Scientist: Which surface of the target, a phage tail assembly chaperone from Pseudomonas japonica, does this minibinder cover?
Target: MKFYSPSTGGFYCPVIHKKSMPADVIEISDAQHQEFLLGLSGGKRLDVDQDGTLILMDASVDLEAIERSWRDAELSRVAWLRDRHRDESDMQLQTTLTVEQFAALLAYMQLLRDWPQAPAFPHTAQRPETPNWISIQAR
Starting binder: MSDMERIMRLLKKKELTENETMLAIRLARKLGNFARQILRGDDGNMYLEVIYDGKSYLHKIVKN

Backbone model:
């Protein structure tokens, strides 16, 4: 007989956990415990449904969160290039990016904003294509 | 002795040394279908839990 706590995400054994067992634990069989640990090690996640039943969730839900996080990080990584170009233009300086590069940057950033609505979302292999010069400019 | 026989012998012990624990983990990984985790008990000791065929095996980890 084992227990799982949704609040801590931990499994508890009554033999060694008497005082440290959270109040929200759910009783599980040893067979369930094995299934859940194997599922977690394979990249699934454990959740509680409306009825209070523990269920293993497919990694695909986590993939959507991963792709949104990647999109946000990528936007942050390149936003300074847009800001620099606009500052240079406003100050009537020679811009670091060409007109073509700046247009490609803006197009890339828009593809990033739209990524969660793209038909290929959340498939990592189908992410918006990064202009090849961005890696050189973005530190 | 086969890897299955080796791990099952280890799982029957109440305590495992650190070296025995590492061996059990390697065998479990190699054989597959052995769920495992490291637990900290209320007593402050570390434990290896292995679950196989719906059975739980719990071992206190002791110094070599």
């Amino acid at each position: 007989m084992k227990f799982y706590s949704p609040s801590t995400g931990g499994f508890y054994c009554p033999v060694i956990h008497k005082k440290s067992m959270p109040a929200d634990v759910i009783e599980i069989s040893d067979a369930q415990h094995q299934e859940f640990l194997l599922g977690l090690s394979g990249g699934k996640r454990l959740d509680v449904d409306q009825d209070g039943t523990l269920i293993l969730m497919d990694a695909s839900v986590d993939l959507e969160a991963i792709e949104r996080s990647w999109r946000d990080a990528e936007l942050s990584r390149v936003a300074w290039l847009r800001d620099r170009h606009r500052d240079e233009s406003d100050m009537q300086l020679q811009t670091t990016l060409t007109v073509e590069q700046f247009a490609a940057l803006l197009a890339y950033m828009q593809l990033l904003r739209d990524w969660p609505q793209a038909p290929a979302f959340p498939h990592t292999a189908q992410r918006p294509e990064t202009p090849n010069w961005i890696s050189i400019q973005a530190r | 002795m086969s890897d299955m026989e080796r791990i099952m012998r280890l799982l029957k012990k109440k305590e495992l040394t650190e070296n025995e624990t590492m061996l059990a983990i390697r065998l479990a990984r190699k054989l597959g279908n052995f769920a495992r985790q490291i637990l900290r008990g209320d007593d402050g000791n570390m434990y290896l839990e292995v679950i196989y065929d719906g059975k739980s095996y719990l071992h206190k980890i002791v110094k070599n």

Colleague: Its strands and loops lie across a target helix bearing His33, Gln34, Leu37 and Leu38, a target loop from Val15 to Ser20, and the target's Lys2. All structures and effects here are computed by modelling, not measured. Each trial makes substitutions in the best binder so far, the template.

Scientist: What comes of alanine 35 to glutamate, leucine 39 to asparagine and glutamate 49 to glutamine?

Colleague: Predicted binding is weaker, with no reliable placement of the binder. In the template, Ala35 nestles against the target's Gln34, Leu37 and Leu38, Leu39 covers its Ile16 and His17, and Glu49 forms a salt bridge with its Lys2. Making nonpolar contacts polar and removing that charge could each hurt.

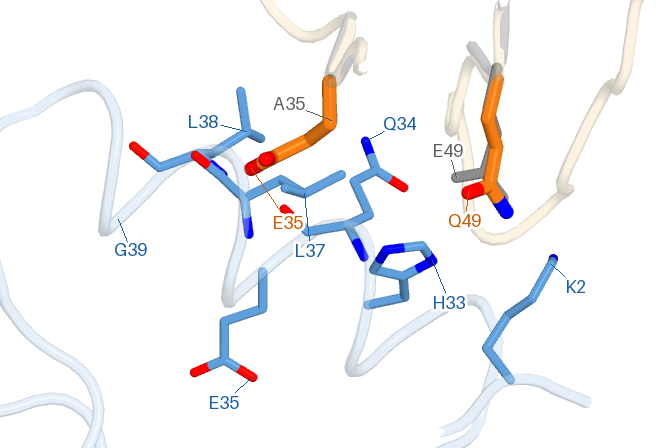
Alanine 35 to glutamate and glutamate 49 to glutamine, overlaid on the template pose near target Lys2 and Leu38, with old side chains gray, new ones orange and target residues blue. These views use one predicted model apiece and draw its polar contacts as dashes; the text follows the consensus of the predictions, so the two can differ.

Scientist: And glutamine 37 to leucine, glutamate 49 to glutamine and serine 56 to aspartate?

Colleague: These are predicted to diminish binding greatly, leaving the pose uncertain. Leucine cannot replace Gln37's hydrogen bond to target His33, and both Glu49 and Ser56, the binder's partners for target Lys2, are altered. The blame cannot be divided.

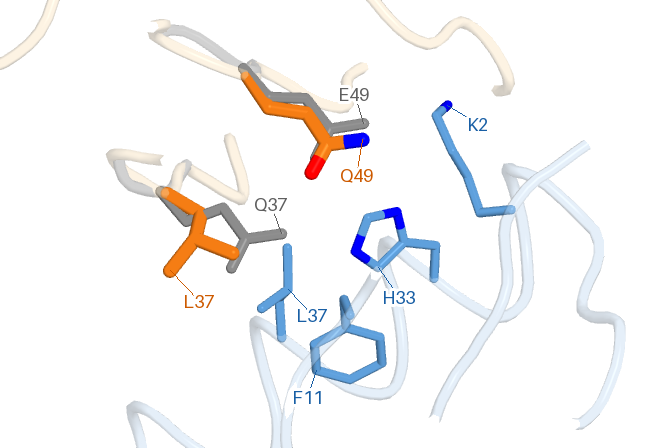
Glutamine 37 to leucine and glutamate 49 to glutamine, overlaid near target Lys2, Phe11 and His33.

Scientist: What about leucine 39 to alanine with aspartate 42 to glutamate?

Colleague: Predicted binding is much weaker, and no trustworthy pose emerges. The template's Asp42 hydrogen-bonds to the target backbone at Ile16, Lys18 and Lys19, and to Ser20. A longer side chain may upset that geometry, while alanine offers less cover for Ile16 than Leu39.

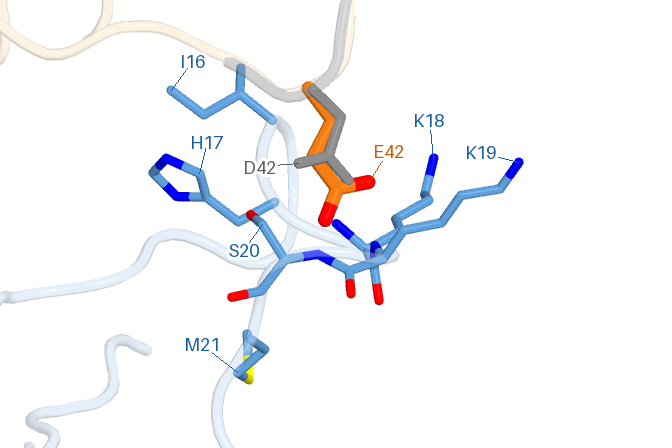
Aspartate 42 to glutamate, overlaid on the target loop from Ile16 to Met21.

Scientist: How do arginine 40 to valine and isoleucine 51 to leucine fare?

Colleague: They are predicted to boost binding, and this becomes the template. Position 40 keeps its backbone hydrogen bond to target His17. Leu51 rests against the target's His33 and Gln34, as isoleucine did, and also reaches Asp30. Its different branching may suit the helix, though the pair cannot be separated here.

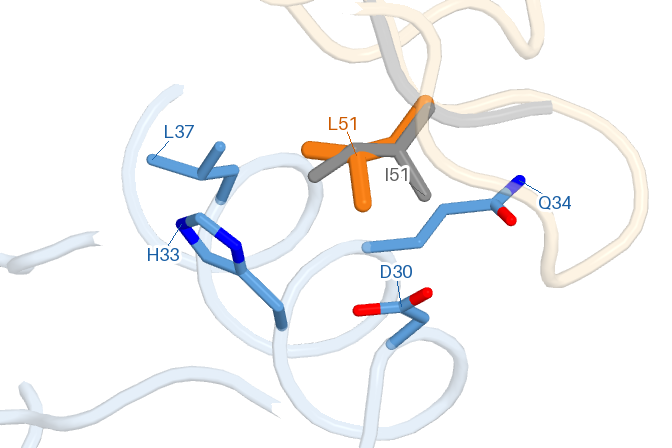
Isoleucine 51 to leucine beside target Asp30, His33 and Gln34.

Scientist: What of asparagine 33 to aspartate, tyrosine 52 to histidine and aspartate 53 to lysine?

Colleague: Predicted binding is stronger, so all three carry forward. Binder loop positions 33 and 53 keep their backbone hydrogen bonds to target Gln34, which position 52 still only grazes. The contacts do not explain the gain.

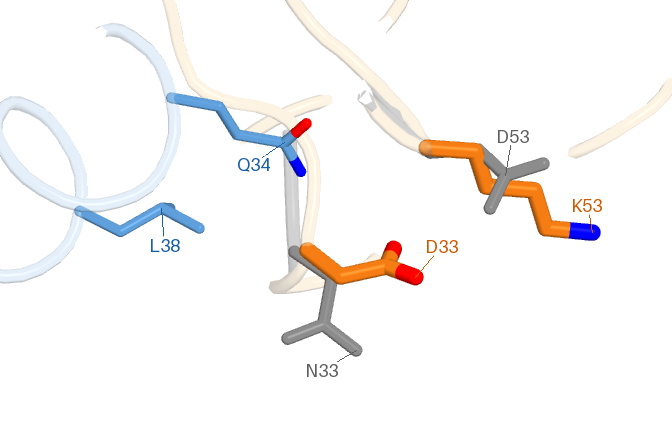
Asparagine 33 to aspartate and aspartate 53 to lysine near target Gln34 and Leu38.

Scientist: And glutamate 49 to aspartate?

Colleague: This is predicted to boost binding, and it joins the template. The salt bridge to target Lys2 persists, while the binder's Ser56 gains contact with target Asp30 and its Leu58 loses contact with target Ile16. The shorter acid may let the sheet settle a little differently.

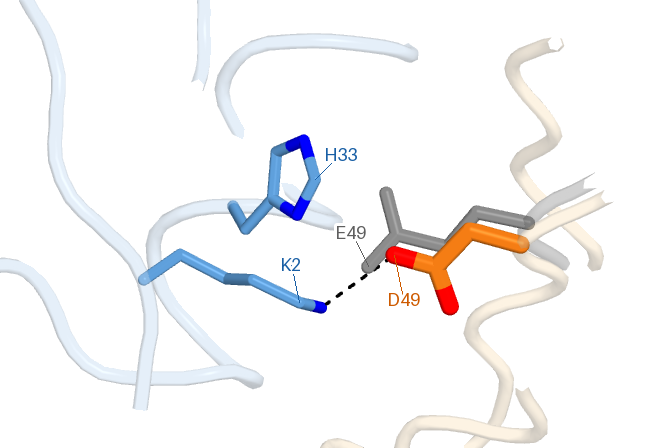
Glutamate 49 to aspartate near target Lys2 and His33.

Scientist: What happens with valine 40 to arginine and histidine 52 to tyrosine?

Colleague: Predicted binding is essentially unchanged, so the template stands. Both restore starting residues. Position 40 still bonds to target His17 through its backbone, and position 52 remains at the fringe of target Gln34, so neither side chain seems important.

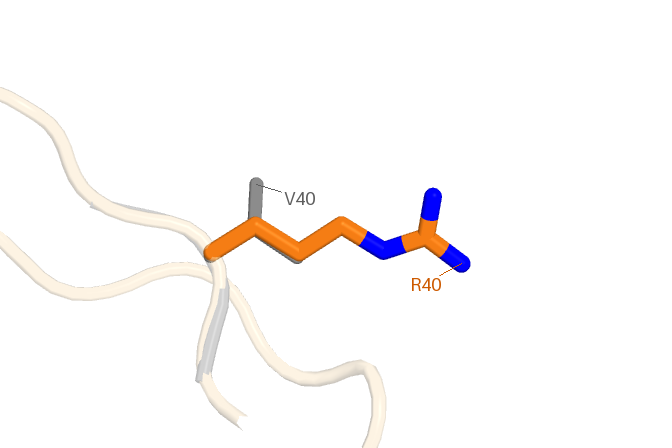
Valine 40 to arginine, with no target residue close enough to draw.

Scientist: How about leucine 51 to phenylalanine, glycine 54 to serine and serine 56 to histidine?

Colleague: Predicted binding is far weaker, with the binder's position in doubt. All three add bulk where the template meets the target helix: Leu51 along Asp30, His33 and Gln34, Gly54 bonding to Gln34, and Ser56 between Asp30 and Lys2. Crowding is a plausible cause.

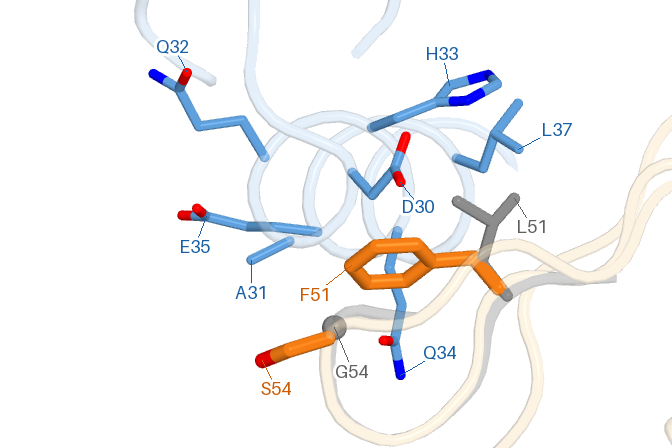
Leucine 51 to phenylalanine and glycine 54 to serine, overlaid on the target helix around Gln34.

Scientist: And alanine 35 to serine with aspartate 42 to tyrosine?

Colleague: The pair is predicted to diminish binding sharply, and the pose is unreliable. Serine brings a hydroxyl to the spot beside the target's Leu37 and Leu38, while tyrosine puts a large ring where Asp42 bonded to the target loop. Either could be costly.

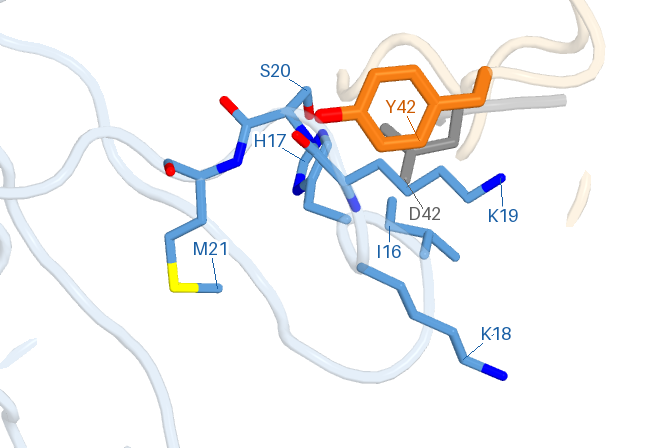
Aspartate 42 to tyrosine, overlaid near target Ile16 to Met21.

Scientist: What does valine 40 to arginine do alone?

Colleague: Predicted binding holds level, and Val40 stays. The backbone bond to target His17 remains, and binder Leu58 regains contact with target Ile16. This suggests that Leu51 supplied the earlier gain it shared with Val40.

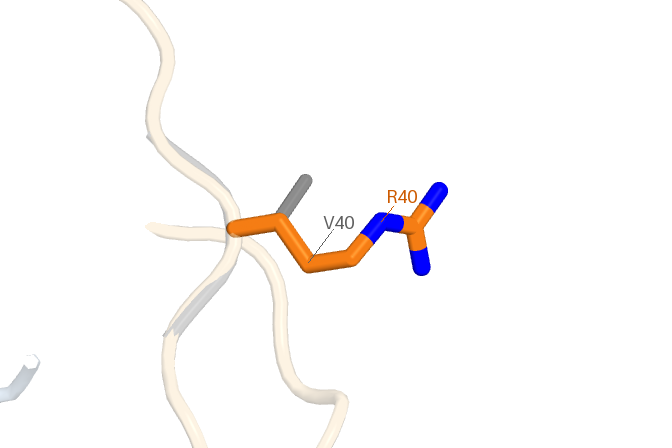
Valine 40 to arginine, with no target residue near enough to show.

Scientist: And aspartate 42 to isoleucine?

Colleague: Predicted binding is much weaker, without a dependable pose. Aspartate's carboxylate suits the backbone NH groups of the target's Lys18 and Lys19 and the hydroxyl of its Ser20. Isoleucine's side chain cannot accept hydrogen bonds, which probably explains the loss.

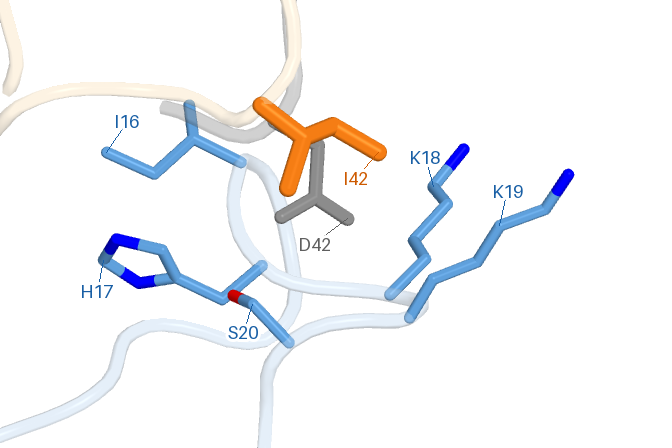
Aspartate 42 to isoleucine, overlaid near target Ile16 to Ser20.

Scientist: What about tyrosine 47 to methionine?

Colleague: That is predicted to diminish binding heavily, and the placement becomes uncertain. Tyr47 lies against target Ile16. Methionine is hydrophobic too, so the ring's broad, rigid shape may be what matters.

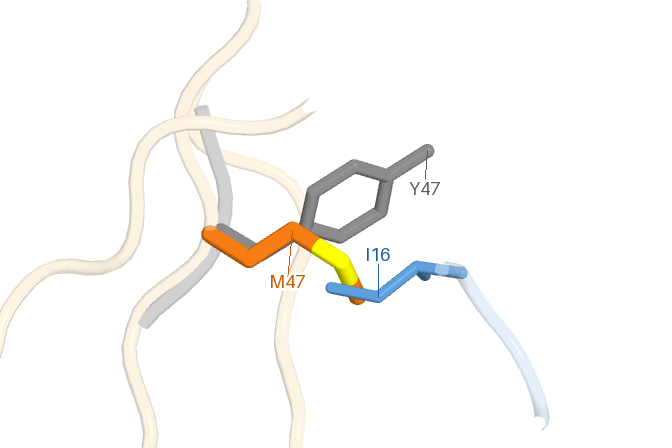
Tyrosine 47 to methionine, overlaid beside target Ile16.

Scientist: How do phenylalanine 34 to glutamate, tyrosine 47 to alanine and glycine 54 to valine turn out?

Colleague: Predicted binding is far weaker, with no convincing pose. The binder's Phe34 only brushes target Leu38, but alanine removes the ring over target Ile16, and valine may strain the glycine loop that bonds to target Gln34. Their effects cannot be untangled.

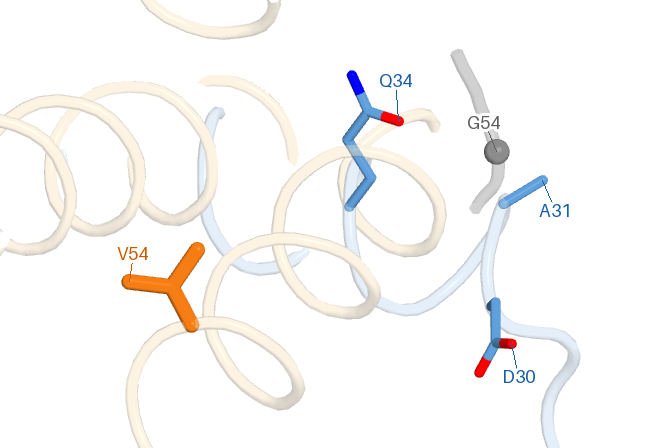
Glycine 54 to valine, overlaid near target Asp30, Ala31 and Gln34.

Scientist: And glycine 41 to leucine, tyrosine 47 to leucine and leucine 58 to tryptophan?

Colleague: Together they are predicted to diminish binding greatly, and the pose is doubtful. Gly41 skims the target's Ile16 and His17, and Leu58 touches its Val15. Enlarging both may crowd that loop, while the Tyr47 ring is lost again.

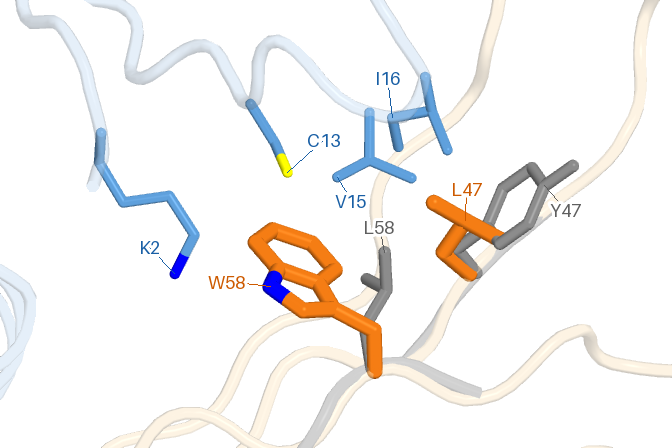
Leucine 58 to tryptophan and tyrosine 47 to leucine, overlaid near target Cys13, Val15 and Ile16.

Scientist: What comes of aspartate 33 to glutamine with aspartate 42 to glutamate?

Colleague: Predicted binding is much weaker. Binder Gln33 loses the backbone hydrogen bond to target Gln34 and hardly meets it. Glu42 keeps aspartate's bonds and touches more of the target loop, so extra contact does not ensure a better design. The lost bond or a strained glutamate could be responsible.

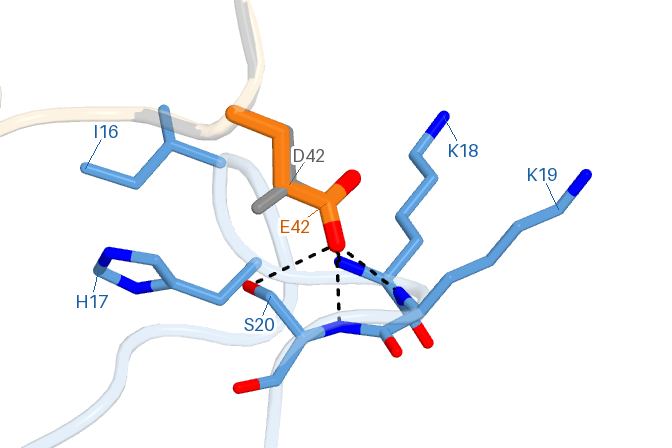
Aspartate 42 to glutamate against target Ile16 to Ser20.

Scientist: And leucine 39 to valine with leucine 58 to phenylalanine?

Colleague: Here too, predicted binding is far weaker. The shorter Val39 scarcely reaches the target's Ile16 and His17, and Phe58 trades target Val15 for Cys13 and Ile16. Binder Gln37 also loses a contact with target Phe11. The new ring apparently fails to make up for the looser packing.

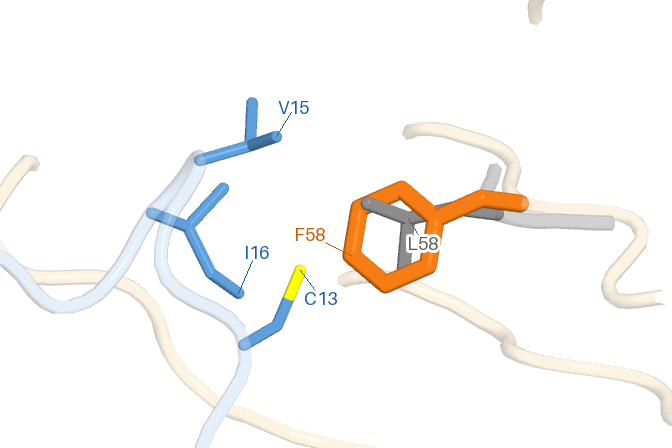
Leucine 58 to phenylalanine near target Cys13, Val15 and Ile16.

Scientist: What about aspartate 33 to glutamate, leucine 51 to histidine and leucine 58 to glutamine?

Colleague: These are predicted to diminish binding severely, leaving no credible pose. Polar side chains replace the leucines against the target helix and target Val15, probably weakening both contacts. Lengthening Asp33 might also disturb its backbone bond to target Gln34.

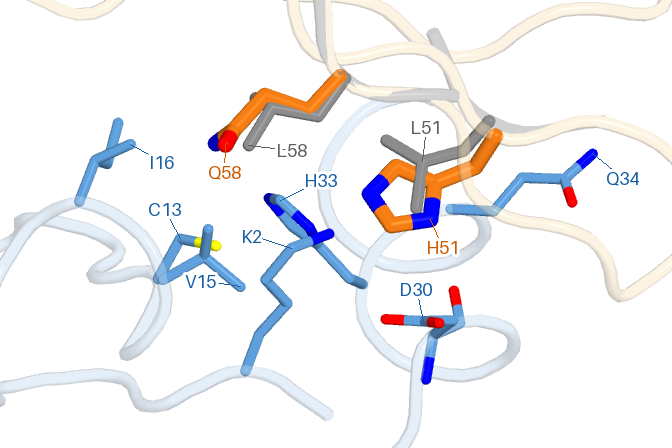
Leucine 51 to histidine and leucine 58 to glutamine, overlaid near target Val15, His33 and Gln34.

Scientist: And lysine 53 to glutamate?

Colleague: Predicted binding is about the same, so Lys53 stays. The hydrogen bond to target Gln34 comes from the binder's backbone and survives the charge reversal, suggesting that charge matters little here.

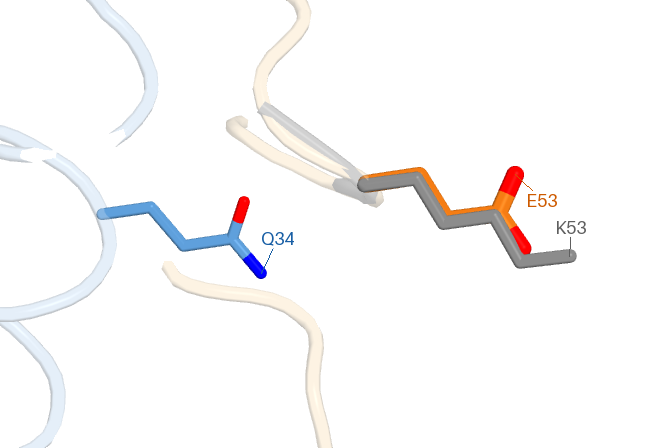
Lysine 53 to glutamate beside target Gln34.

Scientist: What happens with tyrosine 47 to arginine and glycine 54 to valine?

Colleague: Predicted binding is much weaker, and the binder cannot be placed reliably. Arginine brings charge to where tyrosine covered the nonpolar target Ile16, and valine may distort the loop bonding to target Gln34. Gly54 never changes alone, so its share is unclear.

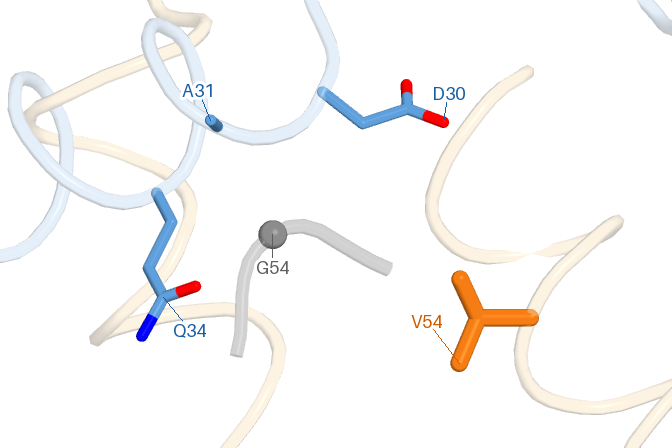
Glycine 54 to valine, overlaid beside target Asp30, Ala31 and Gln34.

Scientist: Which design is best overall?

Colleague: The template carrying Asp33, Val40, Asp49, Leu51, His52 and Lys53. Its predicted binding is far stronger than the starting design's, and its interface is modelled with confidence.
Final binder: MSDMERIMRLLKKKELTENETMLAIRLARKLGDFARQILVGDDGNMYLDVLHKGKSYLHKIVKN

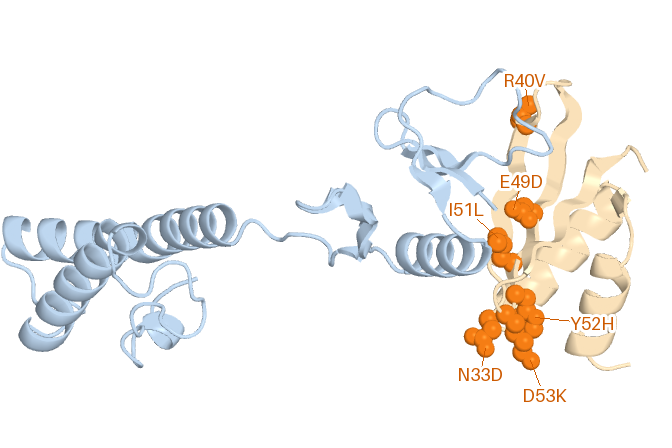
The final complex, target pale blue and binder pale orange, with side chains that differ from the start as orange spheres.

Scientist: So what does this target want from a binder?

Colleague: At the target loop, the predictions favor Asp42 for hydrogen bonding and the Tyr47 ring over Ile16, both supported by single substitutions. They also favor a short acid, Asp49, facing target Lys2. Combined substitutions point less firmly to leucines at 39, 51 and 58 for packing, Gln37 for bonding to target His33, small residues at 35, 54 and 56, and a preserved backbone bond from Asp33 to target Gln34. Binder positions 40, 52 and 53 tolerate the alternatives tried. The predictions argue against replacing Asp42 or Tyr47, making the nonpolar contacts polar, or adding bulk where the binder already lies close to the target.